# Mutating a helical minibinder against a DUF3558 protein

The site on this target, a DUF3558 domain-containing protein from Microbacteriaceae, poses a mixed chemical problem. Its strands expose aromatic and aliphatic side chains among arginines and glutamates, and its loops add amides and hydroxyls. A binder has to cover the greasy patches while offering partners to the polar groups it shields from water. Nothing here comes from an assay: the structures and all effects on binding are a model's predictions.

Target sequence: MRRKTSWAAAASLPLVLLVSACTASPGVDPGSVTGVPEPWRTTTAEGWPSSAGHQSGTPVMSRGKCLLADSPPEILDETGTFTDSGWGPFGDDASGYRYICSLWKPDAYAGELQLIQAASAEAVATTVEQFRTQKSSRVQENTVTEVTSGKLDLWVLTRWYPTNPQGRYQALYHDEDSDTIVTLEINSLDEKQFATLTPQDVADALVGMMAQAS

Starting binder, 93 residues: GLTKEEKKEIIELLLKEAEKAIKVTEKYKDEDPKFYFLYRVLLQARKLLKEWKEAGYVEEEKLEELVEVVKDRAEQIQSLQRHYGLEVTDFKV

Co-folded model of the target and the binder:
Amino acid sequence: MRRKTSWAAAASLPLVLLVSACTASPGVDPGSVTGVPEPWRTTTAEGWPSSAGHQSGTPVMSRGKCLLADSPPEILDETGTFTDSGWGPFGDDASGYRYICSLWKPDAYAGELQLIQAASAEAVATTVEQFRTQKSSRVQENTVTEVTSGKLDLWVLTRWYPTNPQGRYQALYHDEDSDTIVTLEINSLDEKQFATLTPQDVADALVGMMAQAS
Amino acid sequence: GLTKEEKKEIIELLLKEAEKAIKVTEKYKDEDPKFYFLYRVLLQARKLLKEWKEAGYVEEEKLEELVEVVKDRAEQIQSLQRHYGLEVTDFKV
């Protein structure tokens, strides 16, 4: 009888180590991504109502782990951070919300990964149309480009402020027939770093993060 | 076009609003990277505004661009405040 307990304990230890090694593998190939990964949708859906106290006026600038991805995007090399900024409202409808993870590489980039659960298909359409139609002014350069990354089509904003130099890239992806929108925003204070990025790079970074979570 | 006095009034407005924005972002600059970036950009905008004020001259196009920049940064501050459930600051740009 005592031999059964000792044998089970010894056998389980090697299996735990093997399982841990297998779980270190990355997600899927970015080229195989077909939409917003289910863990992202499930995580934000389960989090929003239970985090209502997050909105109670106590400043909660959590630096916990991002719930959307295990690793920072490749743009933020290993010295950057990728942390939880929590849930917040989206639009005027109480049923619309968003979840944000902050991207930070000091003195180079600041940005966010955002997942929006819009209140309706009309809210999605309005959001996407407002994003797509952003135009240049005589004081601000805006370009919105449709970009393909693997199987996905994305919209990418490129924005530049010449007088107080700052650049922004923002990729937007939305699944057909879904109330879910995802965005990746990268702000550069350095013209040189801004100029080394392209719309394709930011679209690929967003799809890469989706692939890691798939 | 804008007169010299109108430009001066706009510079003074932007300085007042940039100072307000700097104070808000400074409060959170060590806790949130977007507040940190906004703080740094606003310090640069304030420096430029002070230089224009002392020079007594600015190209109208450059002034108009900085109005849009300060407005955009104020809107970003308000968006962060709404996201965190903070009291939303009123800006007059």

The binder's helix 2 lies against target W104, A110 and L189. Helix 3 runs from the target loops holding R138 and T163, past target R168 and R98, to the target strand S85–G88. Below, any residue not marked as the target's belongs to the binder. Each mutant is made from the running best and compared with it.

## E65K and Q76N

On helix 3, E65 rests against target V139 and T163 and hydrogen-bonds to the latter, while Q76 hydrogen-bonds to target R168. The mutant comes out far behind the starting design in the prediction. It cannot be placed reliably, so its contacts are unknown. Reversing a charge near the target's arginines and shortening an amide's reach could both contribute.

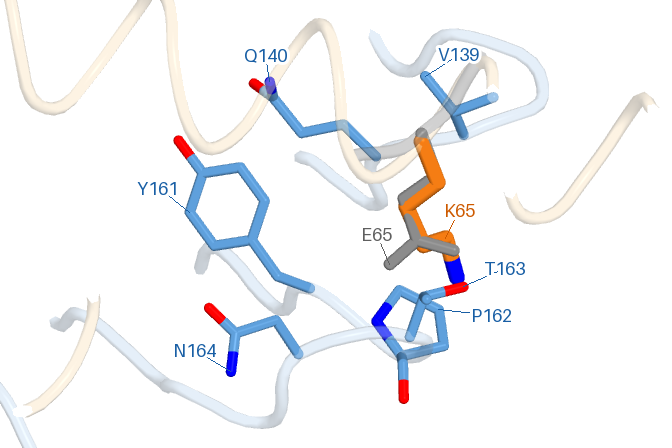
E65K laid onto the earlier design's pose, with the old side chain gray, the new one orange, and target V139, Q140, Y161, P162, T163 and N164 blue. Each close-up shows one of several predicted models, with close polar atoms joined by dashes; the discussion ignores those that don't recur across predictions.

## A74K

A74, on helix 3, has no lasting contact with the target. Lysine here is favored by the calculation, and the mutant becomes the running best. K74 finds no steady partner either, but V41 now meets target Q166 and L48 meets target T163 and N164, while V69 leaves target N164. The benefit is presumably indirect, perhaps through how the helices settle.

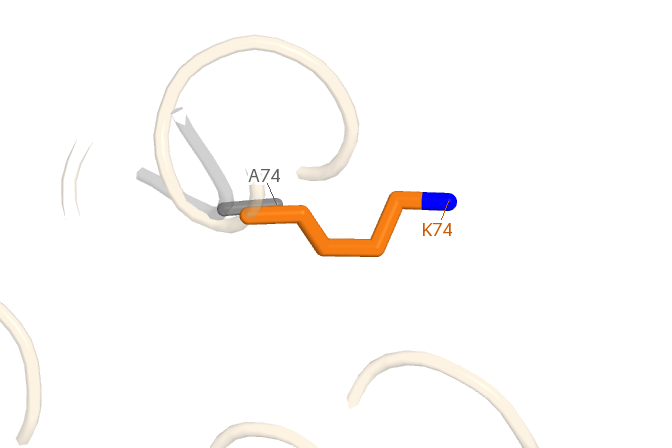
A74K, with no target residue near enough to be drawn.

## A45M

A45, on helix 2, only grazes target N164. Methionine is predicted to stabilize the complex and is carried forward with K74. M45 is just as loosely engaged, so its own contact does not explain the gain. Elsewhere, D72 gains a salt bridge to target R159 and P33 reaches target L103, while Y36 loses target P106.

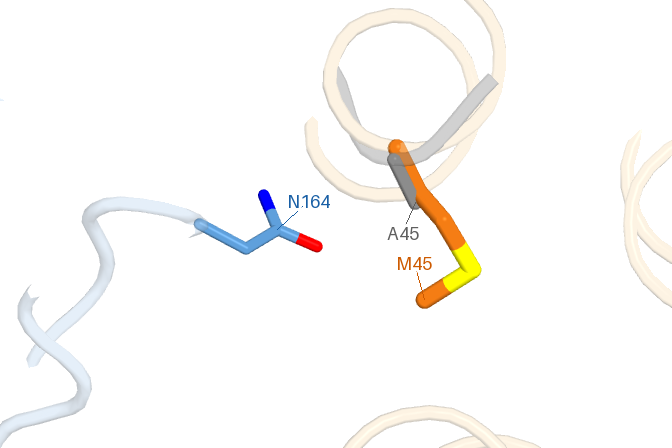
A45M beside target N164.

## E31N

E31, in the loop before helix 2, brushes target M61. The mutant comes out behind in the prediction and is dropped. N31 has no steady partner, and the binder shifts: F37 gains target Q166, but K34 loses its hydrogen bond to target S102, and P33 and F35 leave target L103 and M61, respectively. The loop may help position the start of helix 2.

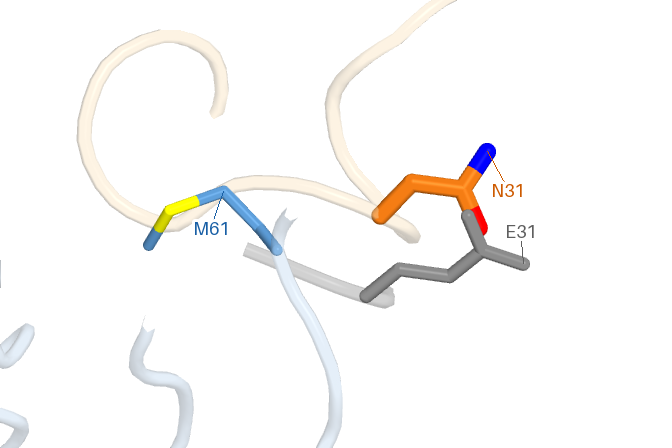
E31N beside target M61.

## V41T and K62F

V41 on helix 2 touches target Q166 and makes a backbone hydrogen bond to target N164. K62 on helix 3 lies against target T163. The calculation disfavors the pair. In a shifted pose, T41 meets target Y161, F62 meets target R138, and L48 loses target N164. Either mutation could be disturbing the fit around that target loop.

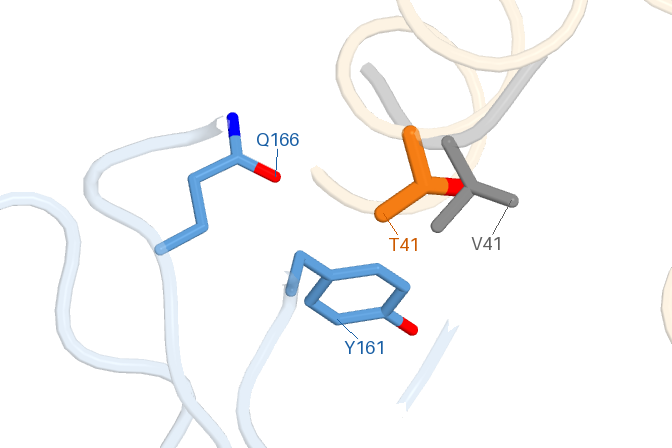
V41T, with the old binder laid onto the new pose, near target Y161 and Q166.

## E31D and H83F

E31 makes only glancing contact with target M61. H83, on helix 3, hydrogen-bonds to the backbone of target S85 and G86 and nestles against target W87, G88 and I100. The mutant is strongly disfavored by the calculation, and no dependable pose emerges. Phenylalanine lacks histidine's hydrogen-bonding nitrogens, a plausible cost, though the shorter acid at 31 may share the blame.

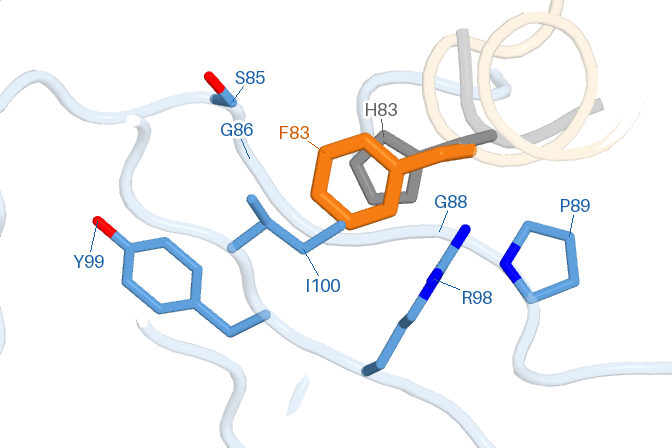
H83F laid onto the earlier design's pose, with target S85, G86, G88, P89, R98, Y99 and I100.

## S79D

S79, on helix 3, hydrogen-bonds to target R98. Aspartate is predicted to destabilize the complex greatly. D79 does form a salt bridge with that arginine, but L48 loses target T163, and K34 trades target S102 and E112 for a salt bridge to target E185. A carboxylate is costly to strip of water, and the new ion pair may not repay that cost.

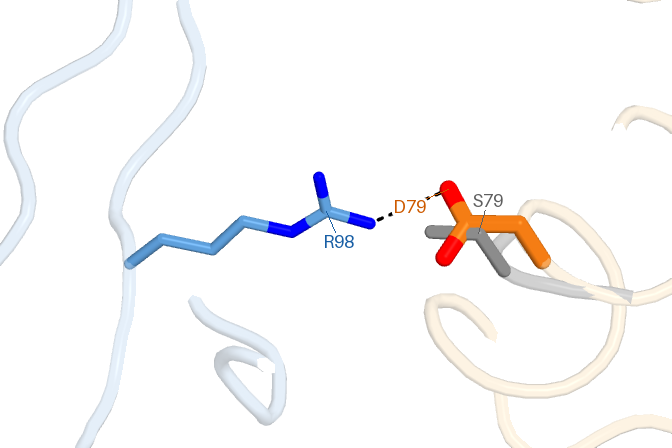
S79D beside target R98.

## Y36F and R73Q

Y36 on helix 2 leans on target W104. R73 on helix 3 hydrogen-bonds to target Q166 and sits near target R168. The mutant comes out ahead in the prediction, and both mutations join the running best. F36 keeps the tryptophan contact, while Q73 has no steady partner. K34 exchanges its hydrogen bond to target S102 for a salt bridge to target E185, and Q44 bonds to the backbone of target P165. Relief of repulsion between the two arginines is a likely reason, but neither mutation is tested alone.

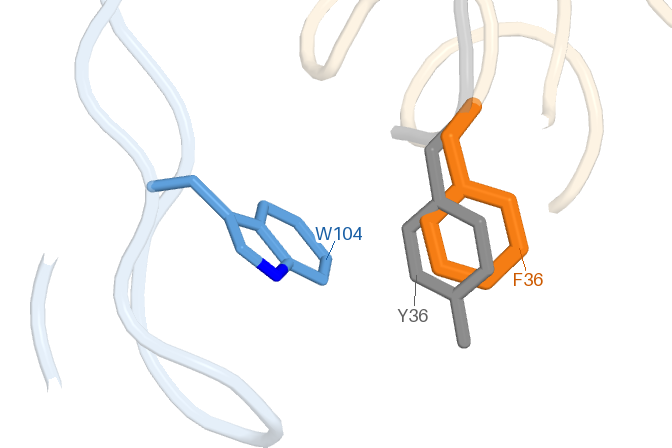
Y36F beside target W104.

## F37P and M45H

On helix 2, F37 covers target A110, N187, S188 and L189, while M45 skims target N164. This mutant falls far behind in the prediction, with no trustworthy placement. Proline removes a broad aromatic surface and a backbone NH that helices use, so it is the likelier culprit, although M45H cannot be cleared.

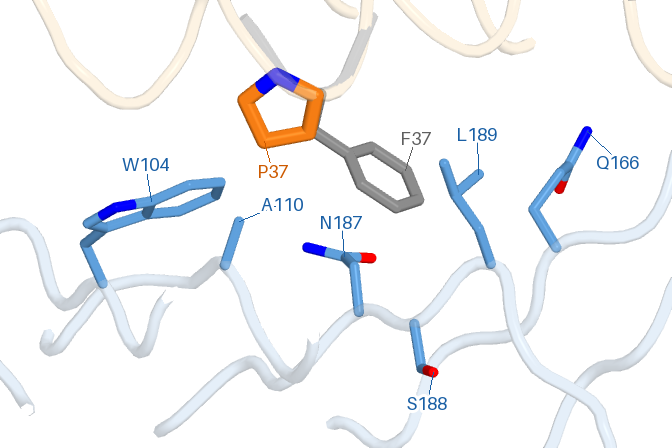
F37P laid onto the earlier design's pose, with target W104, A110, Q166, N187, S188 and L189.

## D32Y and E65Q

Loop residue D32 lightly touches target V60, M61, R63 and S102. E65 fits against target V139, Y161, P162 and T163, hydrogen-bonding to target T163 and to the backbone of target T163 and N164. The calculation heavily disfavors the mutant. Y32 just reaches target R63. Q65 keeps a bond to target T163, but its backbone partner is now target R138. An amide may be a poor substitute where backbone groups need acceptors, though the bulky tyrosine could also matter.

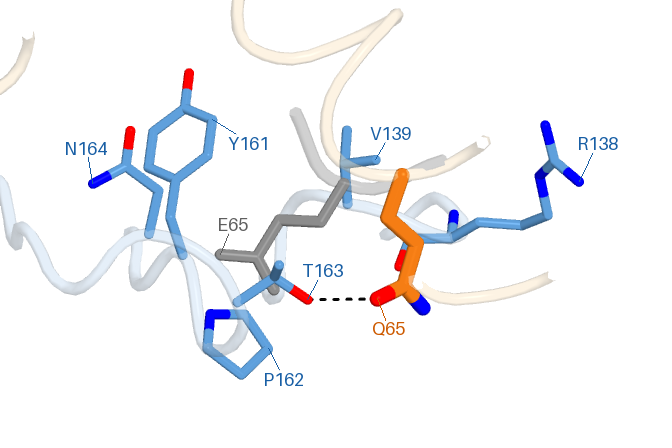
E65Q among target R138, V139, Y161, P162, T163 and N164.

## P33V and R40L

P33, at the start of helix 2, sits on target S102 and W104, and R40 lies along target L189. Together the mutations are predicted to destabilize the complex severely. The pose is too uncertain to yield contacts. Proline often suits a helix's first turn, so valine may loosen this corner, but the effect of R40L cannot be separated.

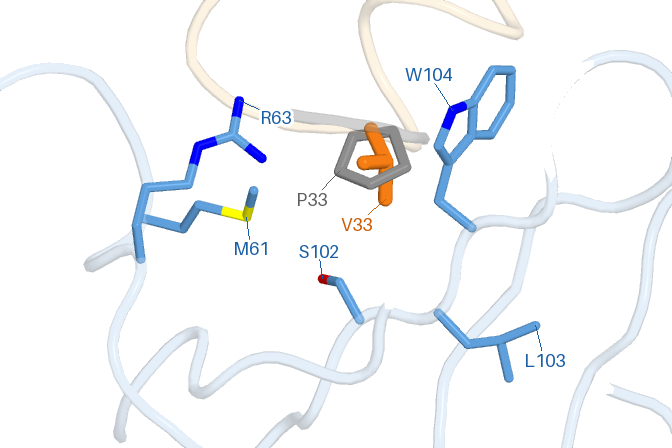
P33V laid onto the earlier design's pose, with target M61, R63, S102, L103 and W104.

## F36A

F36 contacts target W104 from helix 2. The alanine mutant comes out about level in the prediction, so F36 stays. A36 still touches the tryptophan, and R40 gains a salt bridge to target D107. The ring appears dispensable, or else the new bridge offsets its loss.

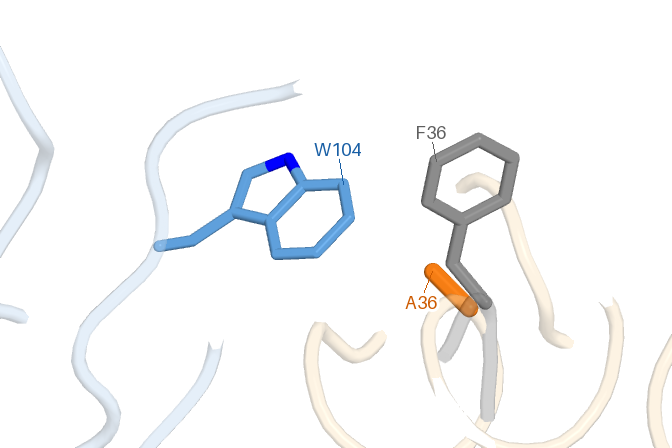
F36A beside target W104.

## E61F and V69Y

On helix 3, E61 lies against target R138, and V69 against target Y161 and N164. The pair comes out far behind in the prediction. F61 hardly reaches the arginine. Y69 spreads onto target V139 and hydrogen-bonds to target N164 and Q166, yet L48 loses target N164 and E65 loses target Y161. The tyrosine may crowd its neighbors, and removing an acid near the arginine may add to the cost.

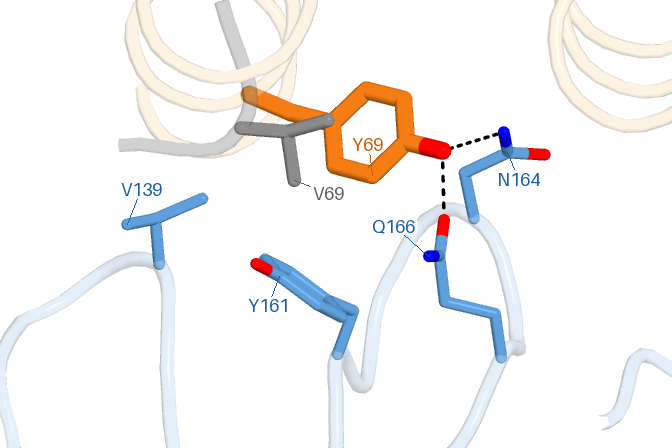
V69Y among target V139, Y161, N164 and Q166.

## E31N and E65F

In the running best, E31 makes a backbone hydrogen bond to target R63, and E65 bonds to target T163 and N164. The mutant is sharply disfavored by the calculation. N31 touches target M61. F65 covers the same residues as the glutamate but makes none of its hydrogen bonds, suggesting that filling the space is insufficient. However, E31N alone is also disfavored in an earlier background.

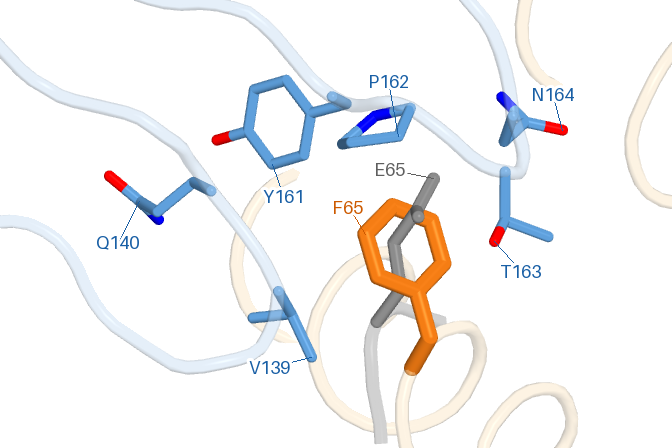
E65F among target V139, Q140, Y161, P162, T163 and N164.

## Q44E

Q44, on helix 2, hydrogen-bonds to target N164 and the backbone of target P165. The prediction is essentially unchanged, and Q44 is retained. E44 loses both bonds and only skirts those residues, while V41 gains a backbone bond to target N164. The glutamine's bonds seem either modest in value or readily compensated.

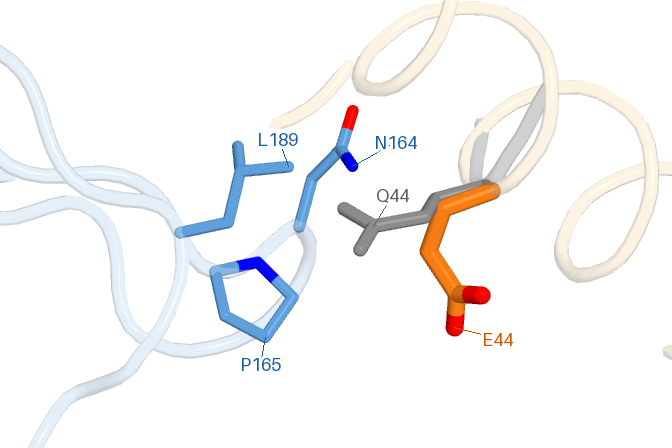
Q44E near target N164, P165 and L189.

## L86V

L86, in the loop after helix 3, rests on target P59. The calculation has no clear preference for either side chain, and leucine stays. The shorter V86 loses steady contact with the target, which suggests that this peripheral packing contributes little.

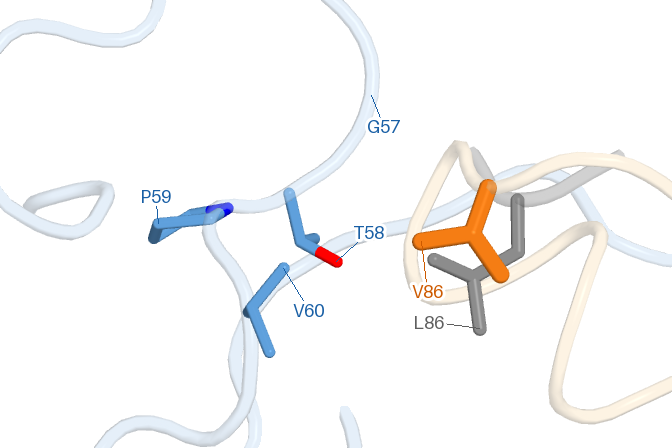
L86V near target G57, T58, P59 and V60.

## R40K

R40 extends from helix 2 onto target L189. Lysine is predicted to leave the complex about as stable, and is not adopted. K40 keeps that contact, and P33 gains target L103. Both side chains have a long aliphatic stem, which is probably what the leucine uses.

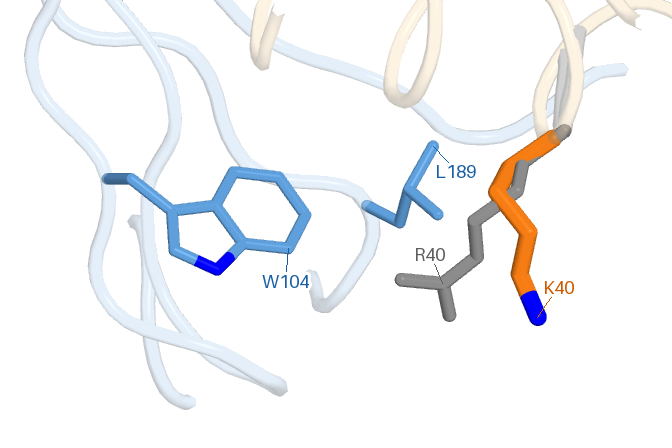
R40K near target W104 and L189.

## L66F

L66, on helix 3, is in marginal contact with target T163 and N164. Phenylalanine is predicted to destabilize the complex, so the running best stands. F66 presses on both residues, but L48 loses target N164. The larger ring may gain its contacts by displacing a neighbor's.

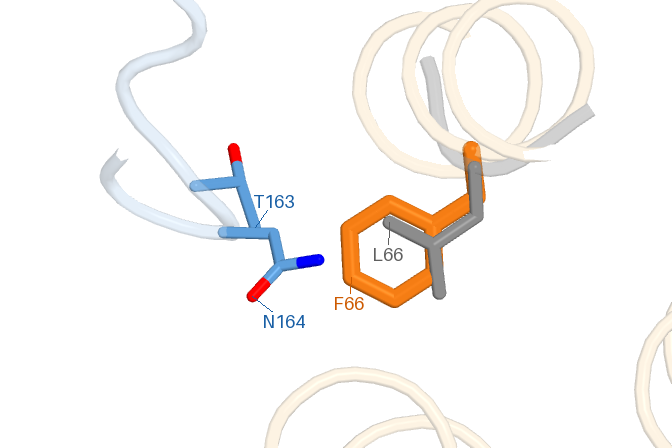
L66F beside target T163 and N164.

## Y36F, A45M, R73Q and A74K together

The overall best carries these four mutations and comes out far ahead of the starting design in the prediction, with a confidently modelled interface.

Its sequence: GLTKEEKKEIIELLLKEAEKAIKVTEKYKDEDPKFFFLYRVLLQMRKLLKEWKEAGYVEEEKLEELVEVVKDQKEQIQSLQRHYGLEVTDFKV

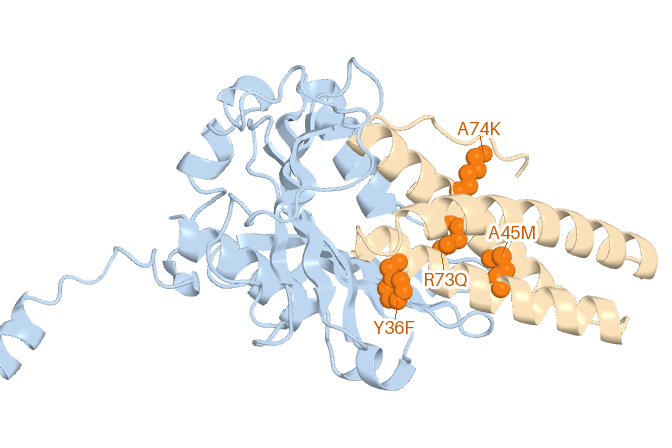
The whole final complex, with the target pale blue, the binder pale orange, and side chains that differ from the start as orange spheres.

## What this target wants

Along helix 3, the predictions favor polar side chains matched to their partners: glutamate at 65 for the target T163–N164 loop, aspartate at 72 for target R159 and R168, and a small neutral serine at 79 for target R98. Glutamine at 76 also bonds to target R168, and histidine at 83 combines packing with bonds to the target S85–G86 backbone. Helix 2 supplies nonpolar cover, with P33 on target W104, F37 over target A110 and L189, and L48 against target T163 and N164. Support for positions 33, 37, 65, 76 and 83 comes from paired mutations, and for 48 and 72 from modelled contacts alone.

The favored changes leave these residues in place: lysine at 74, methionine at 45, and neutral glutamine at 73 together with phenylalanine at 36. Positions 36, 40, 44 and 86 tolerate the single substitutions tried. The predictions argue against aspartate at 79, asparagine at 31 and phenylalanine at 66, and, less directly, against replacing E65, placing proline at 37 or enlarging V69. On this surface, an added salt bridge or ring contact can still be disfavored when existing contacts are lost along with it.